# Editing a nanobody against an AraC family regulator

The target is an AraC family transcriptional regulator from Streptomyces, possibly a single domain of it.

Target: MFDSPDLDLAPYGDIDMTKYVRRSYCSWNDAGQSLLVQCFAHARQVENLLLPGTSDLHLVLCTAGRAVMHVGSEGSSTRRRWTAGRLELMVPGRSTARSYVAASALSTVQVHPRTPS

Starting nanobody, numbered sequentially along the chain: EVQLVESGGGLVQPGGSLRLSCAASDYSVRFPYSGWYRQAPGKGREFVAAITRDGNALYADSVKGRFTISRDNSKNTVYLQMNSLRAEDTAVYYCAADTEYSDDYDYWGQGTQVTVSS

The predicted pose of the binder on its target:
Amino acid sequence: MFDSPDLDLAPYGDIDMTKYVRRSYCSWNDAGQSLLVQCFAHARQVENLLLPGTSDLHLVLCTAGRAVMHVGSEGSSTRRRWTAGRLELMVPGRSTARSYVAASALSTVQVHPRTPS
Amino acid sequence: EVQLVESGGGLVQPGGSLRLSCAASDYSVRFPYSGWYRQAPGKGREFVAAITRDGNALYADSVKGRFTISRDNSKNTVYLQMNSLRAEDTAVYYCAADTEYSDDYDYWGQGTQVTVSS
């Protein structure tokens, strides 16, 4: 997907994300490949999407819509709300299984800030 | 203050059926998202099923094809029809919901026991 010594995005290279999101913006060519900002519209329903953890910070800002995200890790699950204005930090290095059904059309801005070496 | 009250739990043989209900105490409060969770002894709480106000449903893999979530908006009630029950479905079942008036509310019922045993 993106080659960078500063960002660890290789684990996403094996996932066909076009089933889950449609991207409307990507900063990669605008920001000199040191800060990744993406805007997504999300599928209405997602079941058991396995997201591999990355070593980088990954910030998700919900910009529209409403969903309750069911996040499974290590034999337990948590309930996380996505509504406009809410921010979630994805824990580095942790793989999760995610499921949700959106109550209204869901969109996000997602940021991978540069990881200090 | 809105309360969620579960009912319909009980003892049932393997292969049997139960229907759980989750009624809100205030019929005027709207829940855009409602769900069922369960907790077996010594285990964490796990997701079972969820439904949006317009009827779109999501199920955990372990119950898909056997359980059906539904809702009656006029009664502000959510149902879980549980068919082909197995011993591993034994747990306390909780309903949960969000209100449309607060982004931070998690409303939970008290739980109802389901026991599947021969």
């Amino acid at each position: 997907m993106f080659d960078s010594p500063d960002l660890d995005l290789a684990p996403y290279g094996d996932i066909d994300m076009t089933k889950y999101v449609r991207r409307s913006y990507c900063s990669w060519n605008d920001a000199g490949q040191s800060l990744l900002v993406q805007c997504f519209a999300h599928a209405r329903q997602v079941e058991n999407l396995l997201l591999p953890g990355t070593s980088d910070l990954h910030l998700v800002l919900c910009t529209a819509g409403r969903a309750v995200m069911h996040v499974g890790s290590e034999g337990s699950s948590t309930r996380r709300r996505w509504t406009a204005g809410r921010l979630e930090l994805m824990v580095p290095g942790r793989s999760t299984a995610r499921s949700y059904v959106a109550a209204s059309a869901l969109s996000t801005v997602q940021v991978h800030p540069r990881t200090p070496s | 203050e809105v309360q969620l009250v579960e009912s319909g739990g009980g003892l049932v043989q393997p292969g049997g059926s139960l229907r759980l209900s989750c009624a809100a105490s205030d019929y005027s409060v709207r829940f855009p998202y409602s769900g069922w969770y369960r907790q077996a002894p010594g285990k964490g709480r796990e997701f079972v099923a969820a439904i949006t106000r317009d009827g779109n449903a999501l199920y955990a893999d372990s119950v898909k094809g056997r359980f059906t979530i539904s809702r009656d908006n006029s009664k502000n009630t959510v149902y879980l029809q549980m068919n082909s029950l197995r011993a591993e479905d034994t747990a306390v079942y909780y309903c949960a919901a969000d209100t449309e008036y607060s982004d931070d509310y998690d409303y939970w019922g008290q739980g109802t026991q389901v026991t599947v045993s021969s």

All structures and binding effects described here are computed, and none has been measured.

## CDR3 and the target's arginines

The first mutant is S102D+D103P. Binder S102 grazes target R66, while D103 forms a salt bridge with R66 and a backbone hydrogen bond to target R81. Predicted affinity is about the same, so the starting sequence remains the working design. Proline keeps the backbone bond and D102 finds no steady partner, suggesting that the salt bridge is dispensable here.

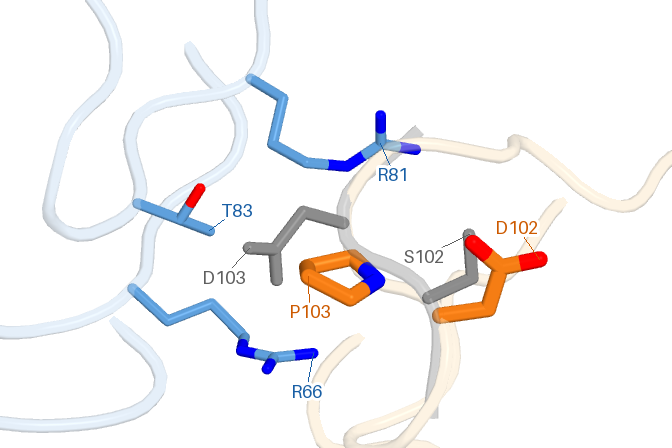
S102D+D103P near target R66, R81 and T83, with old side chains gray, new ones orange and target residues blue. Throughout, dashed lines are the polar contacts of just the one model drawn; the text counts only contacts that most of the models share.

D104L+Y105R replaces an aspartate paired with target R86 and a tyrosine with a backbone bond to R81. Computed binding hardly moves, and neither edit is kept. L104 takes over the backbone bond, while R105 only brushes R81. Several salt bridges disappear at little apparent cost, perhaps because water competes for exposed charges.

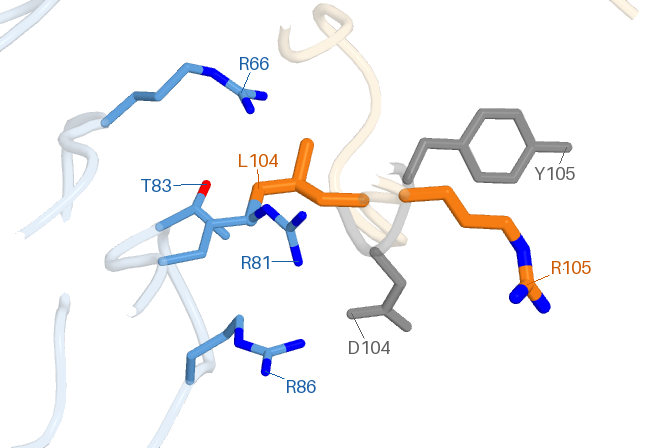
D104L+Y105R beside target R66, R81, T83 and R86.

## CDR2 and CDR3 together

N56R+D103P combines the proline edit with one in CDR2, where N56 lightly touches target R44 and V101. Predicted affinity rises, and this becomes the working design. R56 lies against both residues despite sharing R44's charge, and P103 rests on target T83. Arginine's long hydrocarbon stem may supply useful packing, though neither edit is tested alone.

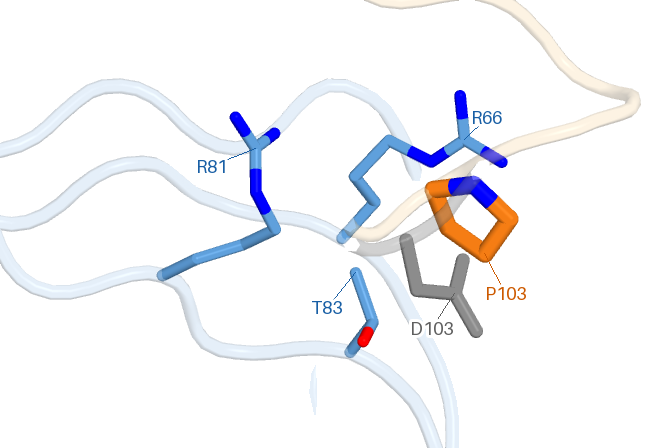
D103P with target R66, R81 and T83.

In A57T+D104E, the outgoing alanine has a backbone bond to target Q45, and the aspartate pairs with R86. The modelled interaction is essentially unchanged, so the working design stands. T57 preserves its bond, and E104 trades the salt bridge for a backbone bond to R81, apparently an even exchange.

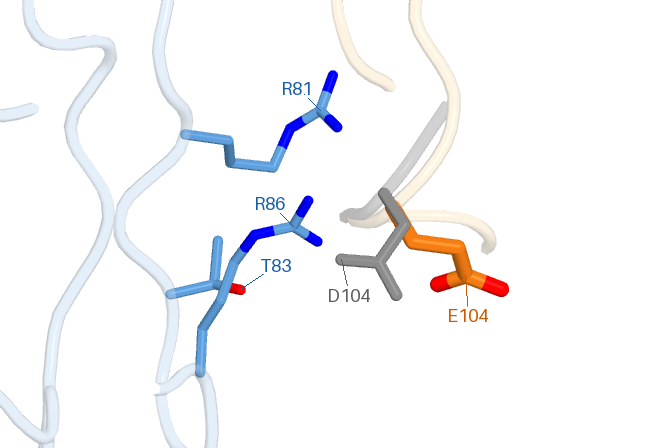
D104E near target R81, T83 and R86.

Next comes T52V+A57T+T99V+S102D. Binder T52 sits against target V101 and A103, A57 and T99 make backbone bonds to target Q45 and R66 respectively, and S102 has no steady contact. Computed binding goes up, and all four edits are carried forward. V52 also reaches target A102, both backbone bonds persist, and binder E100 adds another to R66. Swapping threonine's hydroxyl for a methyl plausibly suits the nonpolar patch under V52, but the credit belongs to the set.

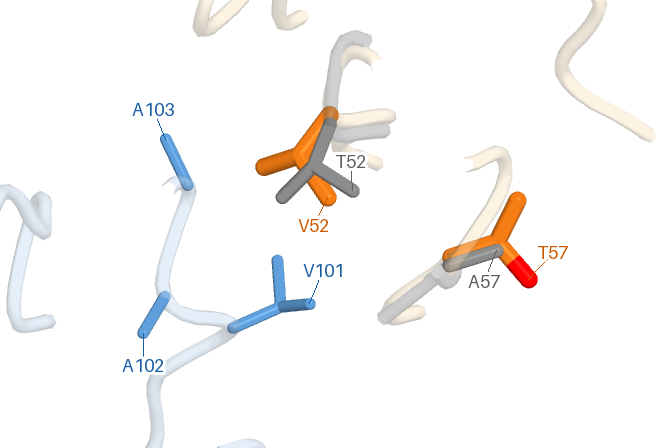
T52V+A57T with target V101, A102 and A103.

## Across the three loops

P32R+A50I+A96P+P103L removes two prolines that lean on target R66, one also touching T83 and bonding to R81. The two alanines skim target V101 and R79, respectively. Predicted affinity is far lower, and the mutant is dropped. It has no reliable pose, so explanations are tentative: R32 could repel R66, and moving prolines could reshape the loops.

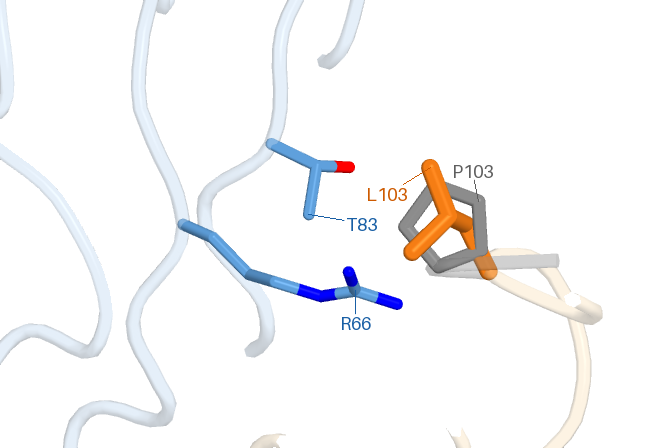
P103L overlaid on the working design's pose, near target R66 and T83.

R56S+L58F+Y105F alters the arginine lying on target R44 and V101, a leucine nestled among target E47, S99, Y100 and V101, and a tyrosine grazing R81. The modelled interaction gets much weaker, leaving the working design in place. No pose is trustworthy, but serine may give up packing while phenylalanine crowds the leucine's site.

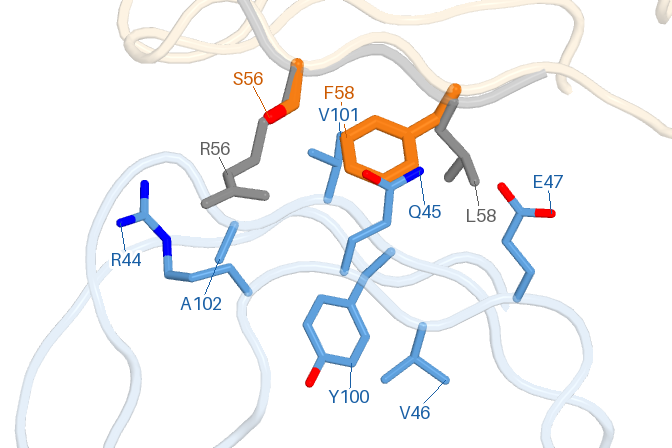
R56S+L58F overlaid on the working design's pose, with target R44, Q45, E47, Y100 and V101.

In F31L+P32E+Y105K, binder F31 has no steady contact, P32 rests on target R66 and Y105 brushes R81. Predicted affinity is higher, making this the new working design. E32 lies against R66 without a salt bridge, and neither L31 nor K105 holds a contact. Binder D54 exchanges a salt bridge with target R44 for packing on A103. These contacts do not clearly explain the gain.

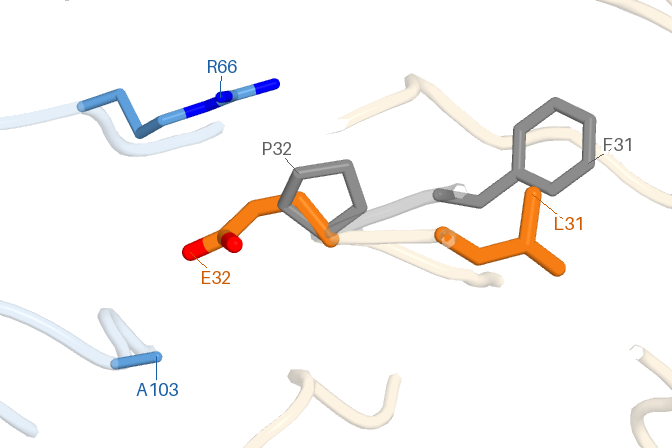
F31L+P32E near target R66 and A103.

R56S+L58E+E100T+P103G changes the two CDR2 residues flanking target V101, along with E100 and P103, which have backbone bonds to target R66 and R81. Computed binding goes down sharply, and nothing is kept. The pose is uncertain, but E58 would bring negative charge toward target E47, and glycine could loosen CDR3.

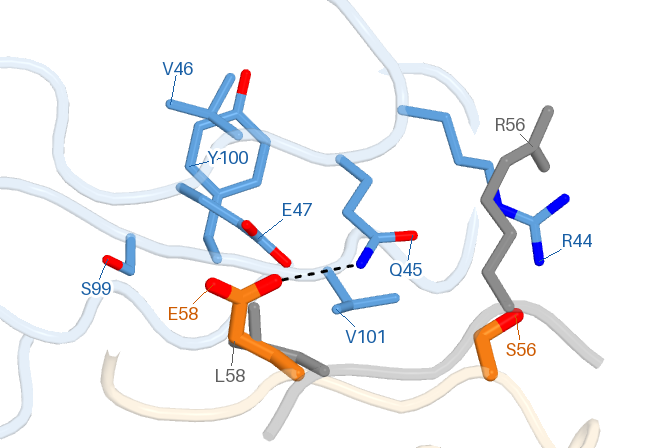
R56S+L58E among target R44, Q45, E47, S99, Y100 and V101.

## CDR2 and target V101 to A103

Binder R53 and D54 both rest on target A103, and R56 spans R44 and V101. With R53Y+D54F+R56K, predicted affinity falls steeply and the working design stays. Y53 makes no steady contact, F54 only skims A103, and K56 keeps V101 but loses R44. The aromatic rings seem to fit this small patch poorly.

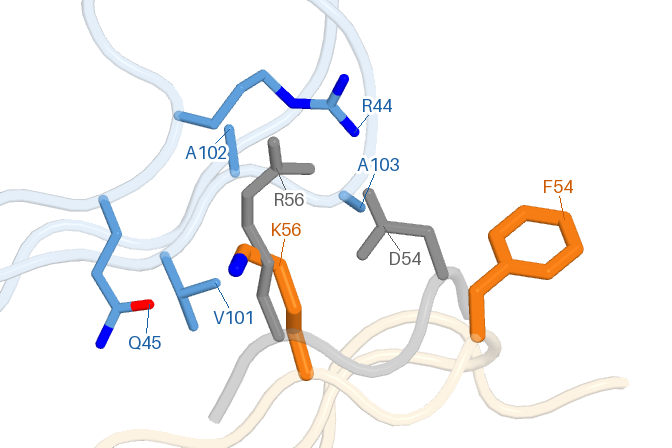
D54F+R56K near target R44, V101 and A103.

V52F+T57E+L58Y edits the valine on target V101 and A103, the threonine bonded to Q45, and the leucine beside E47 and V101. The modelled interaction is far weaker, and the mutant is set aside. No dependable pose emerges. Two rings may be too bulky where compact side chains sat.

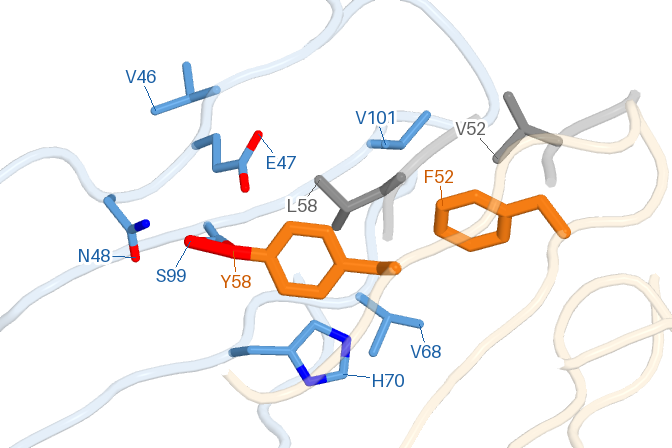
V52F+L58Y with target E47, V68, H70, S99 and V101.

R53D+L58I reverses the charge of a residue touching target A103 and moves the branch point of that same leucine. Predicted affinity is much lower, so neither edit stays. I58 retains the leucine's partners and adds target Q45, but binder positions 52 to 54 all lose A103. The framework gains backbone bonds to target S77, suggesting that the nanobody has shifted.

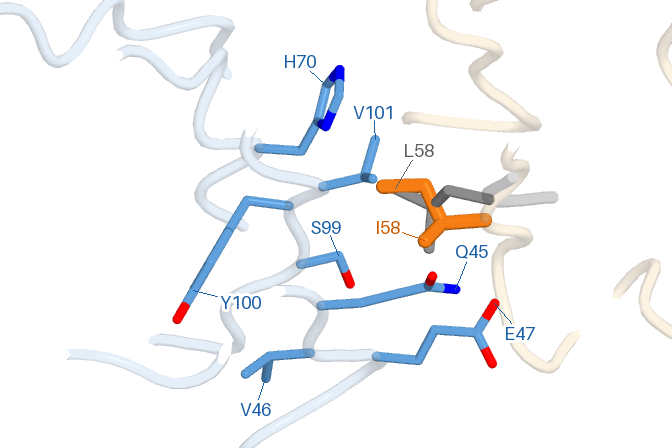
L58I among target Q45, E47, S99, Y100 and V101.

## The flanks of target R66 and V101

L31F+E32P+V52T+P103D restores four starting residues. Binder L31 has no steady contact, E32 and P103 lean on target R66, and V52 covers V101 and A103. Computed binding drops a long way, and the reversions are discarded. P32 and T52 keep their partners and D103 regains its R66 salt bridge, but binder V99 loses its bond to R66, D54 leaves target A103 and D104 loses a hydrogen bond to target T83. The recovered charge pair apparently cannot compensate.

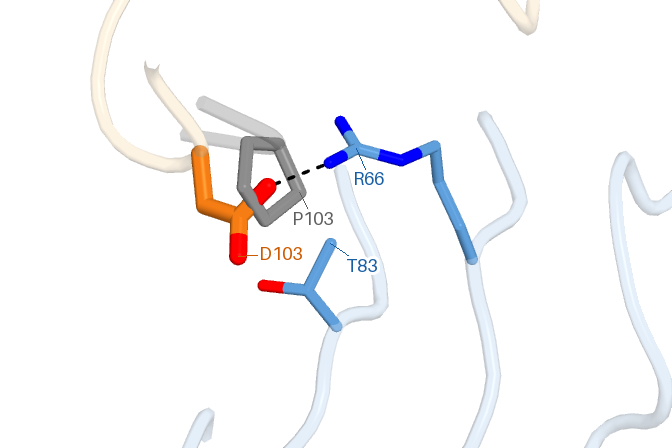
P103D beside target R66 and T83.

V52T+R56L+P103D repeats two of those reversions and replaces the arginine on target R44 and V101. Predicted affinity falls, and the working design is retained. L56 touches both residues without the like charge, T52 keeps its partners and D103 pairs with R66. Binder D54 again leaves target A103 and D104 loses its bond to T83, which may be the cost of the shared reversions.

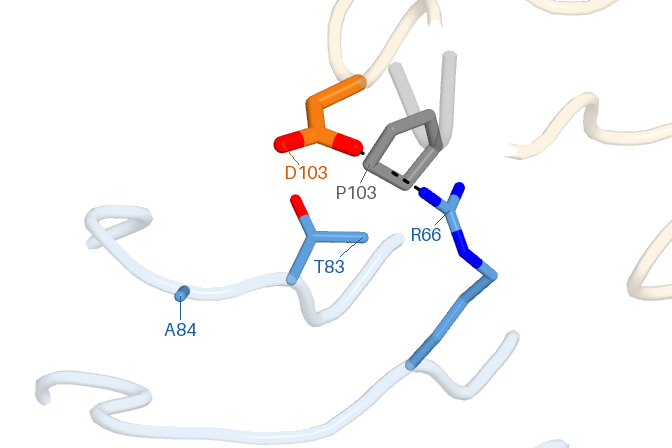
P103D with target R66, T83 and A84.

## CDR1 and its neighboring loops

Y33S+R53I+R56K+P103V replaces side chains resting on target V68, on A103, on R44 and V101, and on R66 and T83, respectively. The modelled interaction weakens greatly, so the mutant is not kept. S33 still meets V68, but I53 loses its contact, K56 holds only V101, and V103 keeps only the backbone bond to R81. Packing lost at several sites probably outweighs a new salt bridge from binder E32 to R66.

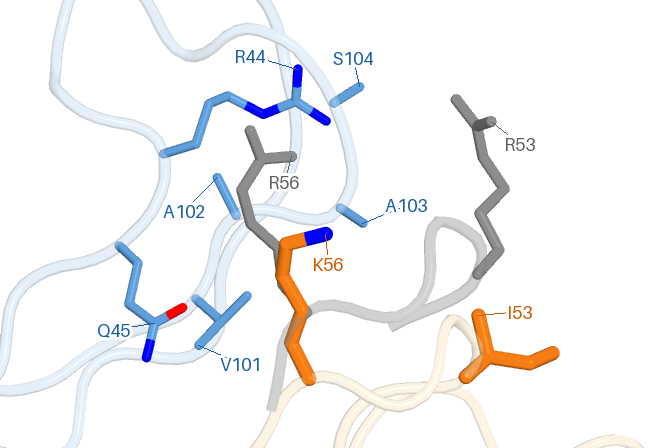
R53I+R56K near target R44, V101, A103 and S104.

In Y33I+T57L+D98E, the tyrosine touches target V68, the threonine bonds to Q45, and the aspartate bridges to both R66 and R81. Predicted affinity is far lower, and the working design holds. I33 gains partners, including target R66, A67 and A103, and L57 keeps the backbone bond, but E98 loses R81. The longer acid may be poorly placed to serve both arginines.

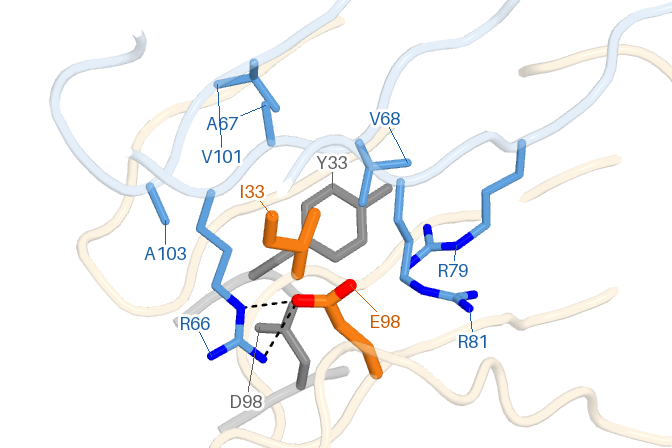
Y33I+D98E with target R66, A67, V68, R79, R81 and A103.

Y33E+T57I revisits the residues at target V68 and Q45. Computed binding goes down, and both edits are left behind. E33 adds a hydrogen bond to target H70 and a salt bridge to R79, while I57 retains its bond. However, binder Y37 loses its hydrogen bond to R79, and V52 and D54 leave target A103. The new polar contacts may come at the price of the overall fit.

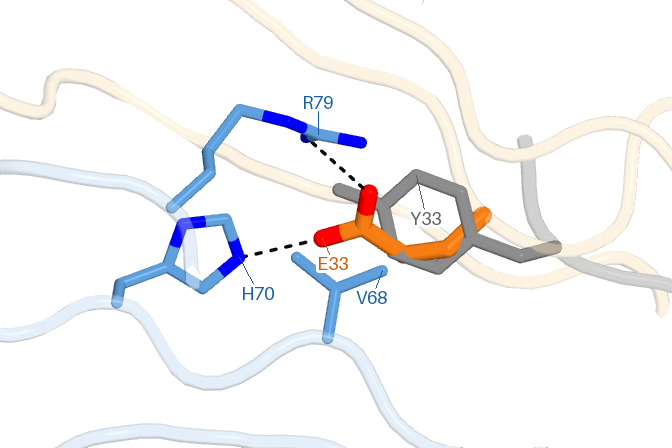
Y33E beside target V68, H70 and R79.

## Around binder position 99

E32Y+V99E+P103W changes three contacts with target R66: packing from E32 and P103, and a backbone bond from V99. Predicted affinity falls heavily, and none of the edits is adopted. W103 spreads over target R66, A67, V68 and R81, Y32 moves to A103, and E99 has no steady partner. CDR2 loses contacts with target A103 and R44, so the large rings may be displacing the binder.

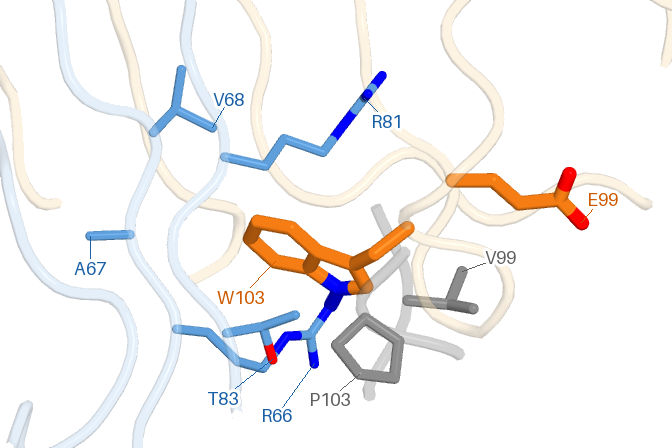
V99E+P103W with target R66, A67, V68, R81 and T83.

V52T+V99P replaces one valine lying on target V101 and A103 and another bonded to R66. The modelled interaction gets much weaker, and the working design is unchanged. P99 keeps the backbone bond, but T52 loses A103, and binder D98 trades its R66 salt bridge for one with R79. Proline may distort this stretch of CDR3, though its effect cannot be separated from that of V52T.

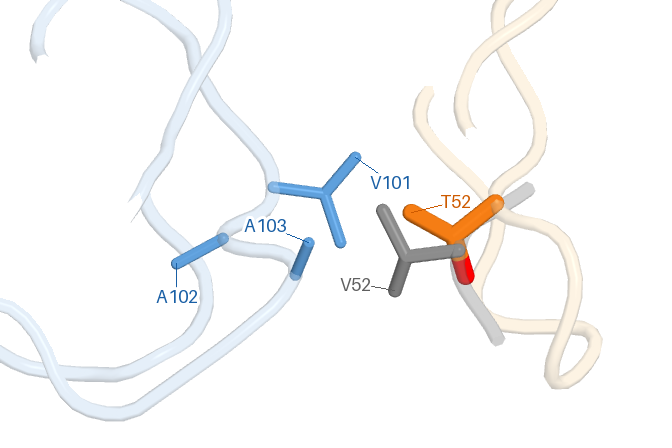
V52T against target V101, A102 and A103.

## What this target wants from a binder

The best design carries F31L+P32E+T52V+N56R+A57T+T99V+S102D+D103P+Y105K. Its predicted affinity is far higher than the start's, and its modelled interface is moderately confident.

Final nanobody: EVQLVESGGGLVQPGGSLRLSCAASDYSVRLEYSGWYRQAPGKGREFVAAIVRDGRTLYADSVKGRFTISRDNSKNTVYLQMNSLRAEDTAVYYCAADVEYDPDKDYWGQGTQVTVSS

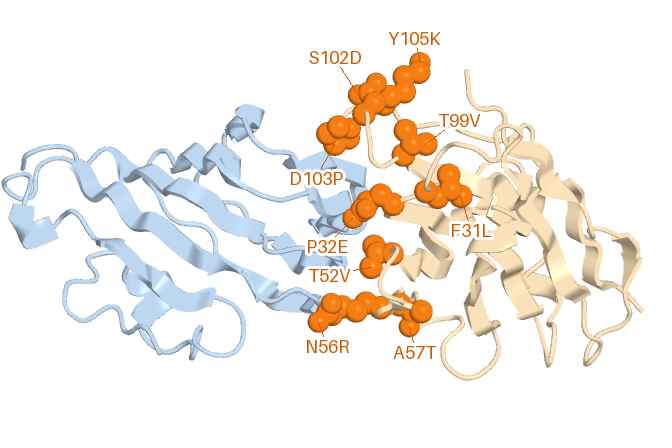
The final complex, with the target pale blue, the binder pale orange and side chains that differ from the start as orange spheres.

Since every mutant combines edits, single-position preferences remain inferences. The predictions favor close CDR2 packing around target V101 and A103, with compact nonpolar side chains at binder positions 52 and 58, R53 and D54 against A103, and a long arginine at 56 reaching target R44.

Against target R66, R79, R81 and R86, they favor the binder aspartates at 98, 104 and 106, although not every salt bridge appears necessary. Valine at 99 and proline at 103 accompany useful backbone bonds. Binder E32 and Y33 cover target R66 and V68, while the unedited framework residues Y37, F47, D61 and K64 engage target R79, H70, N48 and E47, respectively.

The predictions disfavor combinations that put aromatic rings at binder positions 52 to 54, 58 or 103, shorten R56, or replace Y33. They also warn against gaining a salt bridge while CDR2 slips off target A103. Framework backbone bonds to target S77 appear only in mutants with lower predicted affinity, so extra contacts alone are a poor guide to a better fit.